The target is an acyl-CoA thioesterase from a Verrucomicrobiota bacterium.

Target sequence: MRFNPAMFCHRMRVTYADCTIGNHVYYSRYLDFLEAARGELFRSLGHPFLAWQERGVIFPVLEARLRYHQPARYDDELAVHIEVAALRRAFLTLAYRVERAADGALLLEAETRHVCTSLDEKPRRIPPELADALEPHWRPIAEPLHDPPTEIED

Starting binder: MSYLEKLNKKLRYEIARLAEELKEKGLKERTAEVKDDDGKRRAIVIVRKDEDGNWEVTVFFVR

Predicted complex (target, then binder):
């Protein structure tokens, strides 16, 4: 049984480009925040997505689920926390919590489900060195936000 | 504008449109397909309110 006592955290600041005129972040803009955070996670592990792509390995998103609790507003500093919710032979599920740094408010919970593939999007095993690097971020007691993802048979 | 930027804009538009439709009609859930310029389905978007009144968005990316 592995434990990940510390979540990876990506910090960012909301700009006007992220917001409606009413000073709320666009609902879909959070998908970009999640993408930035997972890119930083992989980079911090020494496994940037671009390096994998150059080796013929990519991680397409199959599903994203976002639950909105409170809006983020211009100039909020956001803490985007990521854990690994599921790690299987060809599948990776990441779980996110977006909090406002100033008051700790939970703004958004999310999950993204990914499949490891070749460049032509044929499923393949997640490279063992990457799986090993992701293991410390695994959250073994976390429940997914939705039903288990559609699987590609091992 | 790149293919991915175009798809993200369409996704953004559909999320906003569905949320407004739910509010206007007093509904709990709506679904839309997101198609590329060739008419091929690239995503399915579901916007709903959960039992706590929070908005949820689910996107299934079609391969």

All structures and outcomes here are predictions from a model, untested by experiment.

Trial 1. With the starting binder as the template, what do its strand mutations Asp50→Glu, Glu56→Tyr and Val59→Thr do?

Result: Predicted affinity decreases sharply, and the template stays. In the template, Asp50 forms a salt bridge with target Arg67, Glu56 with target Arg65 and Arg67, and Val59 pairs backbones with target Ala64. The variant cannot be placed reliably, so which contacts fail is unknown.

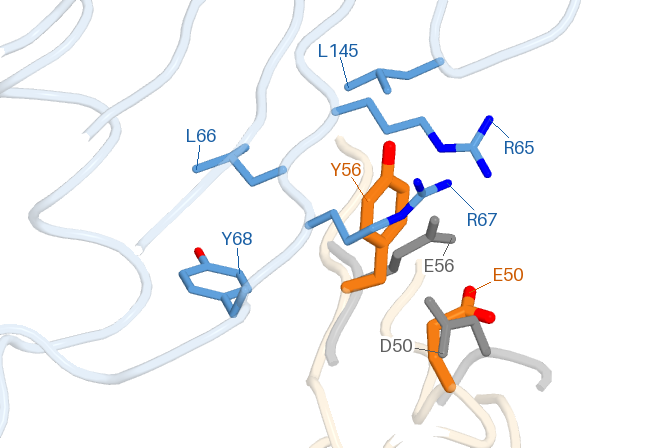
Glu56→Tyr and Asp50→Glu overlaid on the earlier pose near target Arg65 and Arg67, with old side chains gray, new ones orange and target residues blue. Only one of the repeated predictions is pictured each time, with dashes for its possible hydrogen bonds; the text follows the consensus of the predictions, so the two can differ.

Trial 2. What about Arg12→Tyr and Ala19→Val in the binder's helix, with Phe61→Ala in its third strand?

Result: Predicted affinity is essentially unchanged, so none is kept. Tyr12 gives up a salt bridge with target Asp32 but escapes the like charge of target Arg29. Val19 leans more fully on target Tyr27, while Ala61 retains only backbone bonding to target Leu62. The pose shifts, and gains may offset losses.

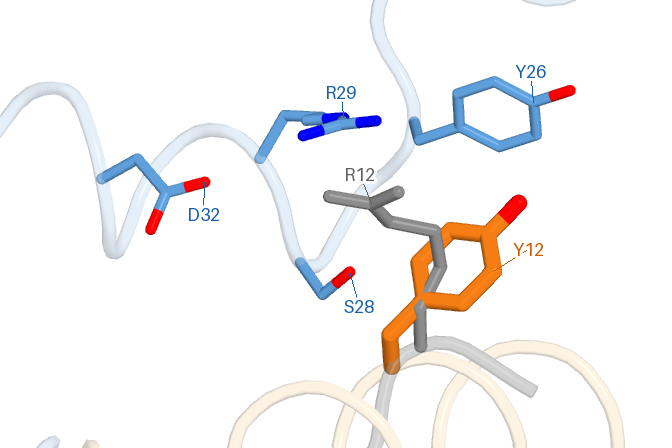
Arg12→Tyr beside target Ser28, Arg29 and Asp32.

Trial 3. How does Arg12→Tyr fare alongside Val57→Tyr and Val59→Met?

Result: The variant is far less likely to bind, by the model, and is dropped. Its placement is uncertain. Both valines belonged to the strand that pairs with target Ala64 and Leu66. Since Tyr12 was tolerated before, crowding by the larger strand residues is a plausible cause.

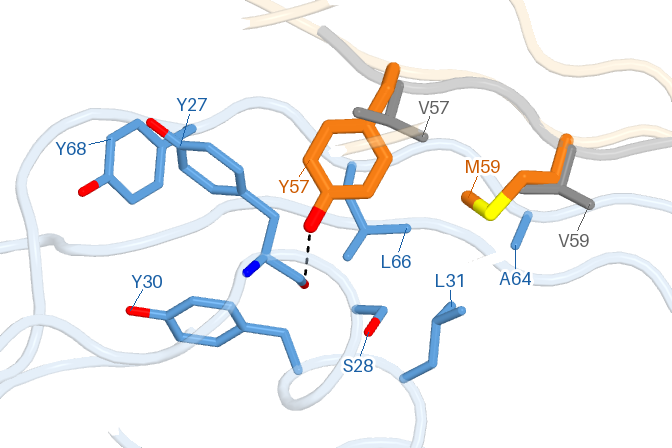
Val57→Tyr and Val59→Met near target Tyr27, Leu31, Leu66 and Tyr68.

Trial 4. What follows from Arg12→Thr with Arg48→Glu, in the binder's second strand?

Result: The pair underperforms badly in silico and is discarded. Glu48 should remove repulsion from target Arg65, while Thr12 cannot form a salt bridge with target Asp32. No dependable pose emerges to separate these effects.

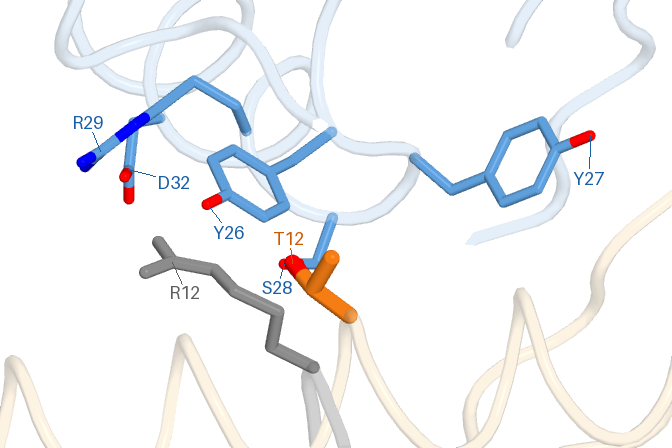
Arg12→Thr near target Ser28, Arg29 and Asp32.

Trial 5. What happens with Leu11→Asp and Glu56→Ala?

Result: The binder is predicted to bind much more weakly, and the template stands. Leu11 grazed target Leu31, an unwelcoming neighbour for a charge, and alanine cannot replace Glu56's salt bridges. Without a trustworthy pose, either could be responsible.

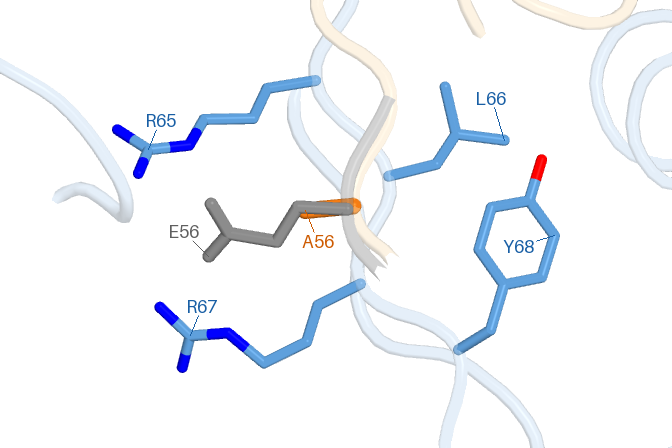
Glu56→Ala overlaid on the earlier pose near target Arg65 and Arg67.

Trial 6. How do Leu11→Ile, Arg48→Lys and the strand mutation Phe60→Trp compare with the template?

Result: Predicted affinity decreases, so they are set aside. Ile11 makes no lasting contact, and Lys48 only brushes target His146. Trp60 still meets target Glu63 and adds target Asp147, Pro148 and Pro149. The contacts do not explain the decline.

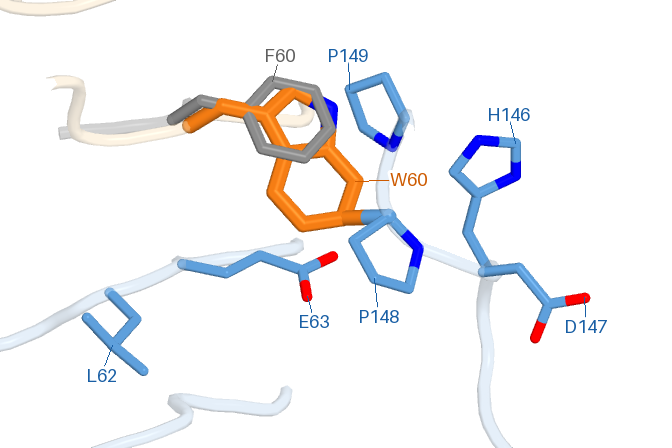
Phe60→Trp with target Glu63, Asp147, Pro148 and Pro149.

Trial 7. What is the effect of Ile15→Val, Glu56→Lys and Phe61→Ala?

Result: By the model, binding becomes far less likely, and nothing is kept. No pose is reliable. Val15 shortens a helix side chain that rested on target Tyr27 and Ser28, and Lys56 would face two target arginines. Ala61 was tolerated in trial 2, which casts suspicion on the other two.

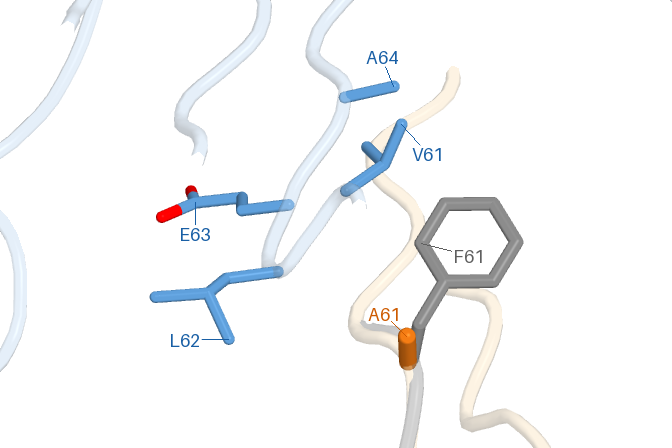
Phe61→Ala overlaid on the earlier pose near target Val61 and Leu62.

Trial 8. What about Glu56→Asp, Val59→Ser and, at the binder's end, Arg63→Leu?

Result: Predicted affinity decreases steeply, leaving the template in place. Leu63 cannot keep the salt bridge to target Glu121, Asp56 has less reach, and serine favors strands less than valine. With the pose unresolved, these remain possibilities.

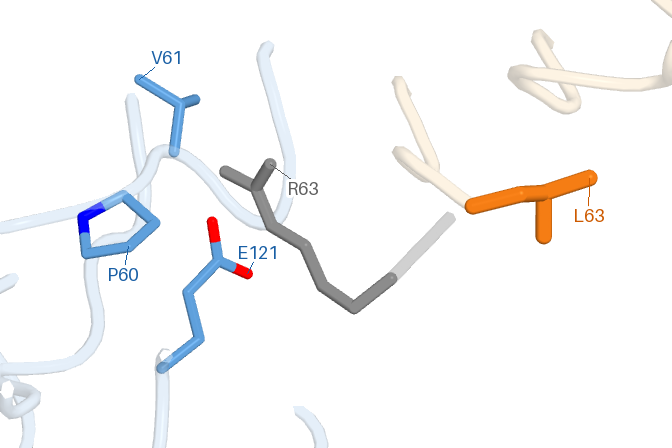
Arg63→Leu overlaid on the earlier pose near target Glu121.

Trial 9. How does the binder respond to Arg12→Tyr, Asp50→Gln and Val57→Ile?

Result: It is predicted to bind more weakly, and the mutations are dropped. Tyr12 hydrogen-bonds to target Asp32, and Ile57 adds contact with target Tyr27. Gln50, however, only skims target Arg67, so the lost salt bridge may outweigh those additions.

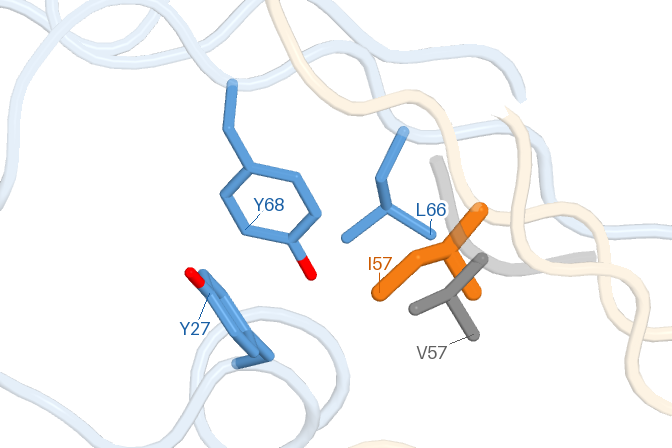
Val57→Ile with target Tyr27, Leu66 and Tyr68.

Trial 10. What do Glu56→Thr, Val59→Ile and Phe60→Arg do together?

Result: Predicted affinity increases, and all three enter the template. Arg60 adds a salt bridge to target Glu63 and touches target Ile152. Ile59 keeps its backbone pairing and reaches the hydrophobic target Leu31. Strand-favoring Thr56 lies against target Arg67 without Glu56's salt bridges, so those are evidently dispensable here. No single mutation can be credited.

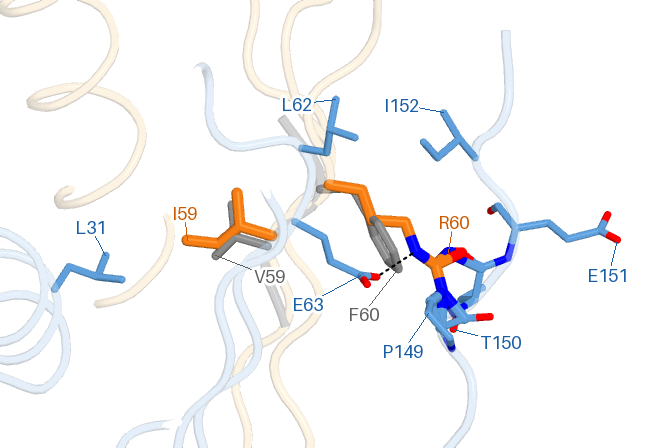
Phe60→Arg and Val59→Ile with target Leu31, Glu63 and Ile152.

Trial 11. On this template, what comes of Val57→Trp and Arg60→His?

Result: The variant underperforms by a wide margin in silico and is discarded. Trp57 contacts target Tyr27 instead of target Tyr68, and binder Trp55 loses its hold on that Tyr27, suggesting crowding. His60 forfeits the salt bridge to target Glu63.

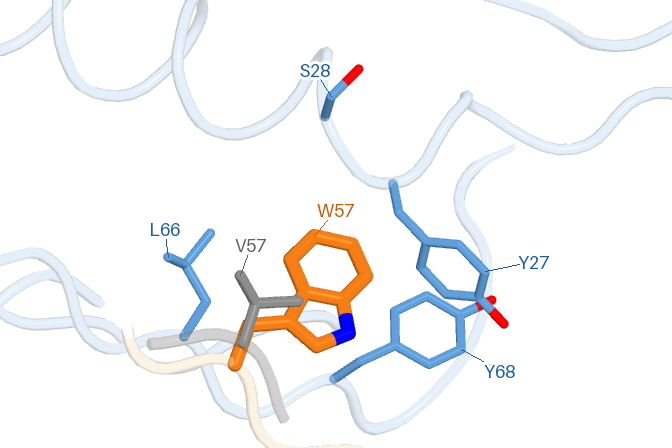
Val57→Trp near target Tyr27 and Tyr68.

Trial 12. What happens with the helix mutations Asn8→Arg and Arg12→Glu?

Result: The binder is predicted to bind much more tightly, and both join the template. Asn8 had no stable contact, whereas Arg8 forms salt bridges with target Asp32 and Glu35. Glu12 removes the repulsion from target Arg29, nestles against target Tyr26 and Tyr27, and hydrogen-bonds to target Ser28 and the backbone of Tyr27 and Ser28. The pose shifts. A carboxylate suits the exposed backbone amides at the start of a target helix, and moving the positive charge to position 8 probably complements it.

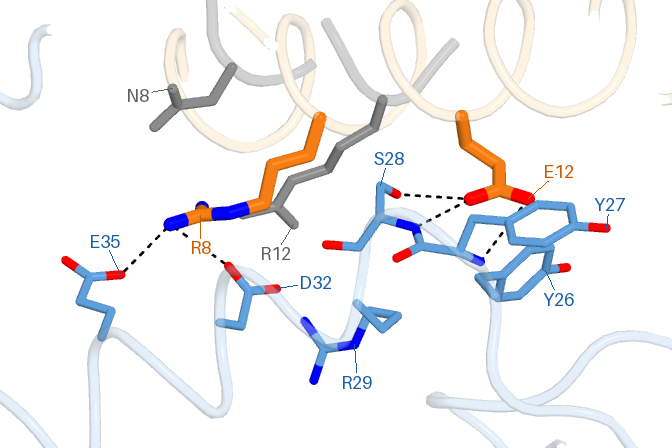
Arg12→Glu and Asn8→Arg with target Tyr27, Ser28, Asp32 and Glu35.

Trial 13. How do the strand mutations Trp55→Gln, Ile59→Leu and Arg60→His fare?

Result: The variant performs about as well in silico, and the template stays. Gln55 loses side-chain contact with target Tyr68 but preserves the backbone bond. Leu59 touches target Ala64 as well as Leu31. His60 gives up the salt bridge to target Glu63, and its tolerance here hints that Trp57 was the larger problem in trial 11.

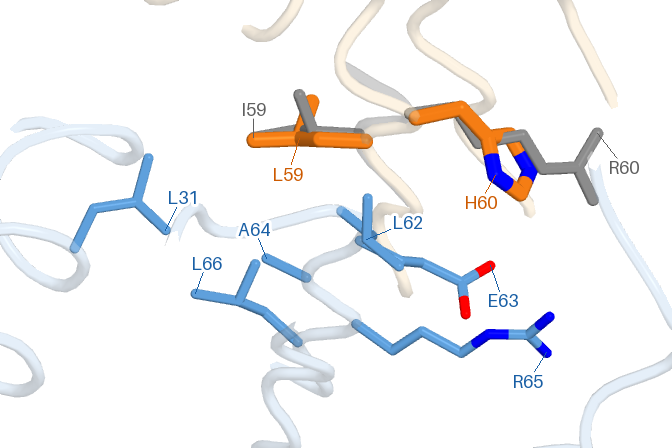
Ile59→Leu and Arg60→His with target Leu31, Glu63 and Ala64.

Trial 14. What is the effect of Glu12→Gln, Ala16→Arg and Arg63→Tyr?

Result: The model finds binding less likely, so none is kept. Gln12 retains the hydrogen bonds, though a neutral amide may make them weaker. Arg16 has less contact with target Tyr27 than alanine had. Tyr63 trades the salt bridge to target Glu121 for contacts with target Pro60 and Val61.

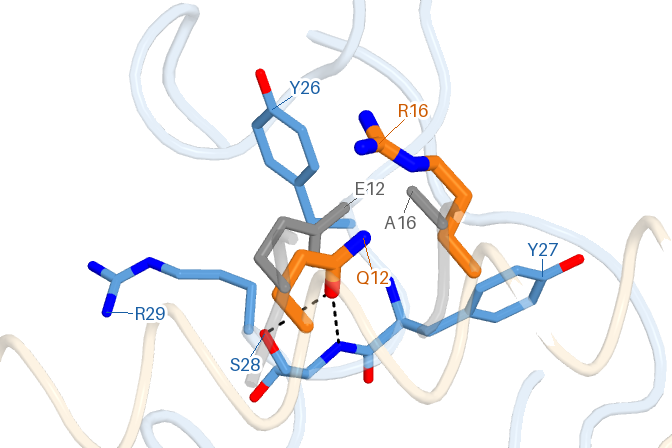
Glu12→Gln and Ala16→Arg near target Tyr26, Tyr27 and Ser28.

Trial 15. What about Ile15→Phe, Arg60→Ile and Phe61→Lys?

Result: Predicted affinity decreases greatly, and the template remains. Phe15 reaches target Tyr68, but binder Ala16 loses contact with target Tyr27, perhaps because the ring displaces the helix. Ile60 lacks the salt bridge to target Glu63. Lys61 gains one with target Glu121 but abandons hydrophobic contact with target Val61.

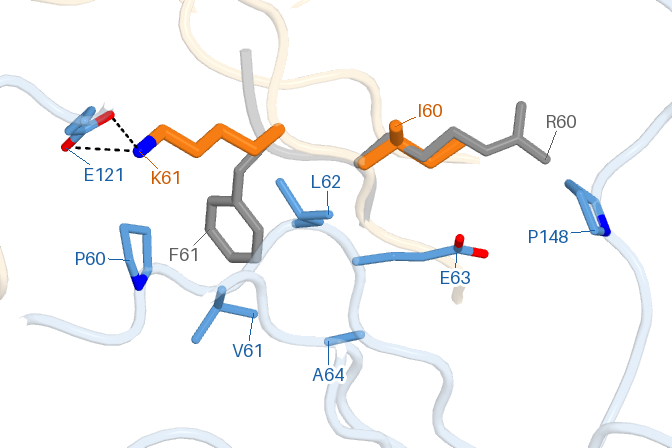
Phe61→Lys and Arg60→Ile near target Val61, Glu63 and Glu121.

Trial 16. What follows from Ala19→Met, Ile59→Val and Arg63→His?

Result: The variant outperforms the template in silico, and all three are kept. Met19 settles against target Tyr27, which Ala19 only grazed. Val59 loses contact with target Leu31 but keeps its backbone pairing. His63 exchanges contacts with target Glu121 for a hydrogen bond to the backbone of target Val61. Covering the tyrosine ring may help, though no mutation is tested alone.

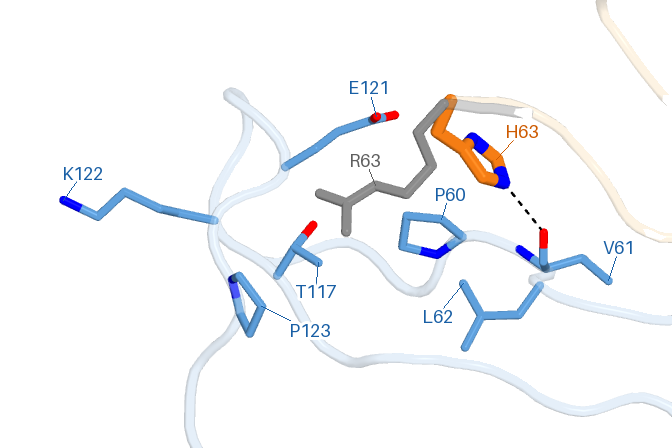
Arg63→His near target Val61 and Glu121.

The best design overall, predicted to bind far more tightly than the start, is: MSYLEKLRKKLEYEIARLMEELKEKGLKERTAEVKDDDGKRRAIVIVRKDEDGNWTVTVRFVH

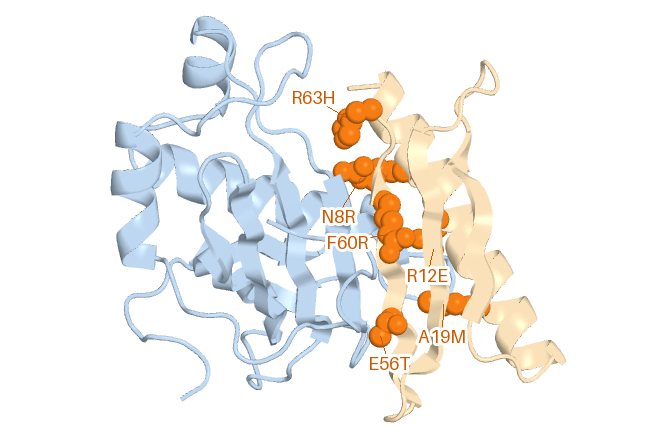
The final complex, with the target pale blue, the binder pale orange and side chains that differ from the start as orange spheres.

The predictions favor a binder that grips this target in two places. One is a strand whose positions 55, 57, 59 and 61 pair backbones with target Tyr68, Leu66, Ala64 and Leu62. It does best with valine at 57, valine, isoleucine or leucine at 59, and phenylalanine at 61. Thr56 lies against target Arg67, which Asp50 and Asp52 engage by charge. Arg60 complements target Glu63, although histidine can be tolerated there.

The other is a helix, with Arg8 facing target Asp32, Glu12 bonding to the backbone of target Tyr27 and Ser28, and aliphatic side chains at 15 and 19 covering that tyrosine. The predictions discourage aromatic rings at 15 or 57, small polar residues at 59, and a positive charge at 56 beside the target's arginines, though each was tried only alongside other mutations.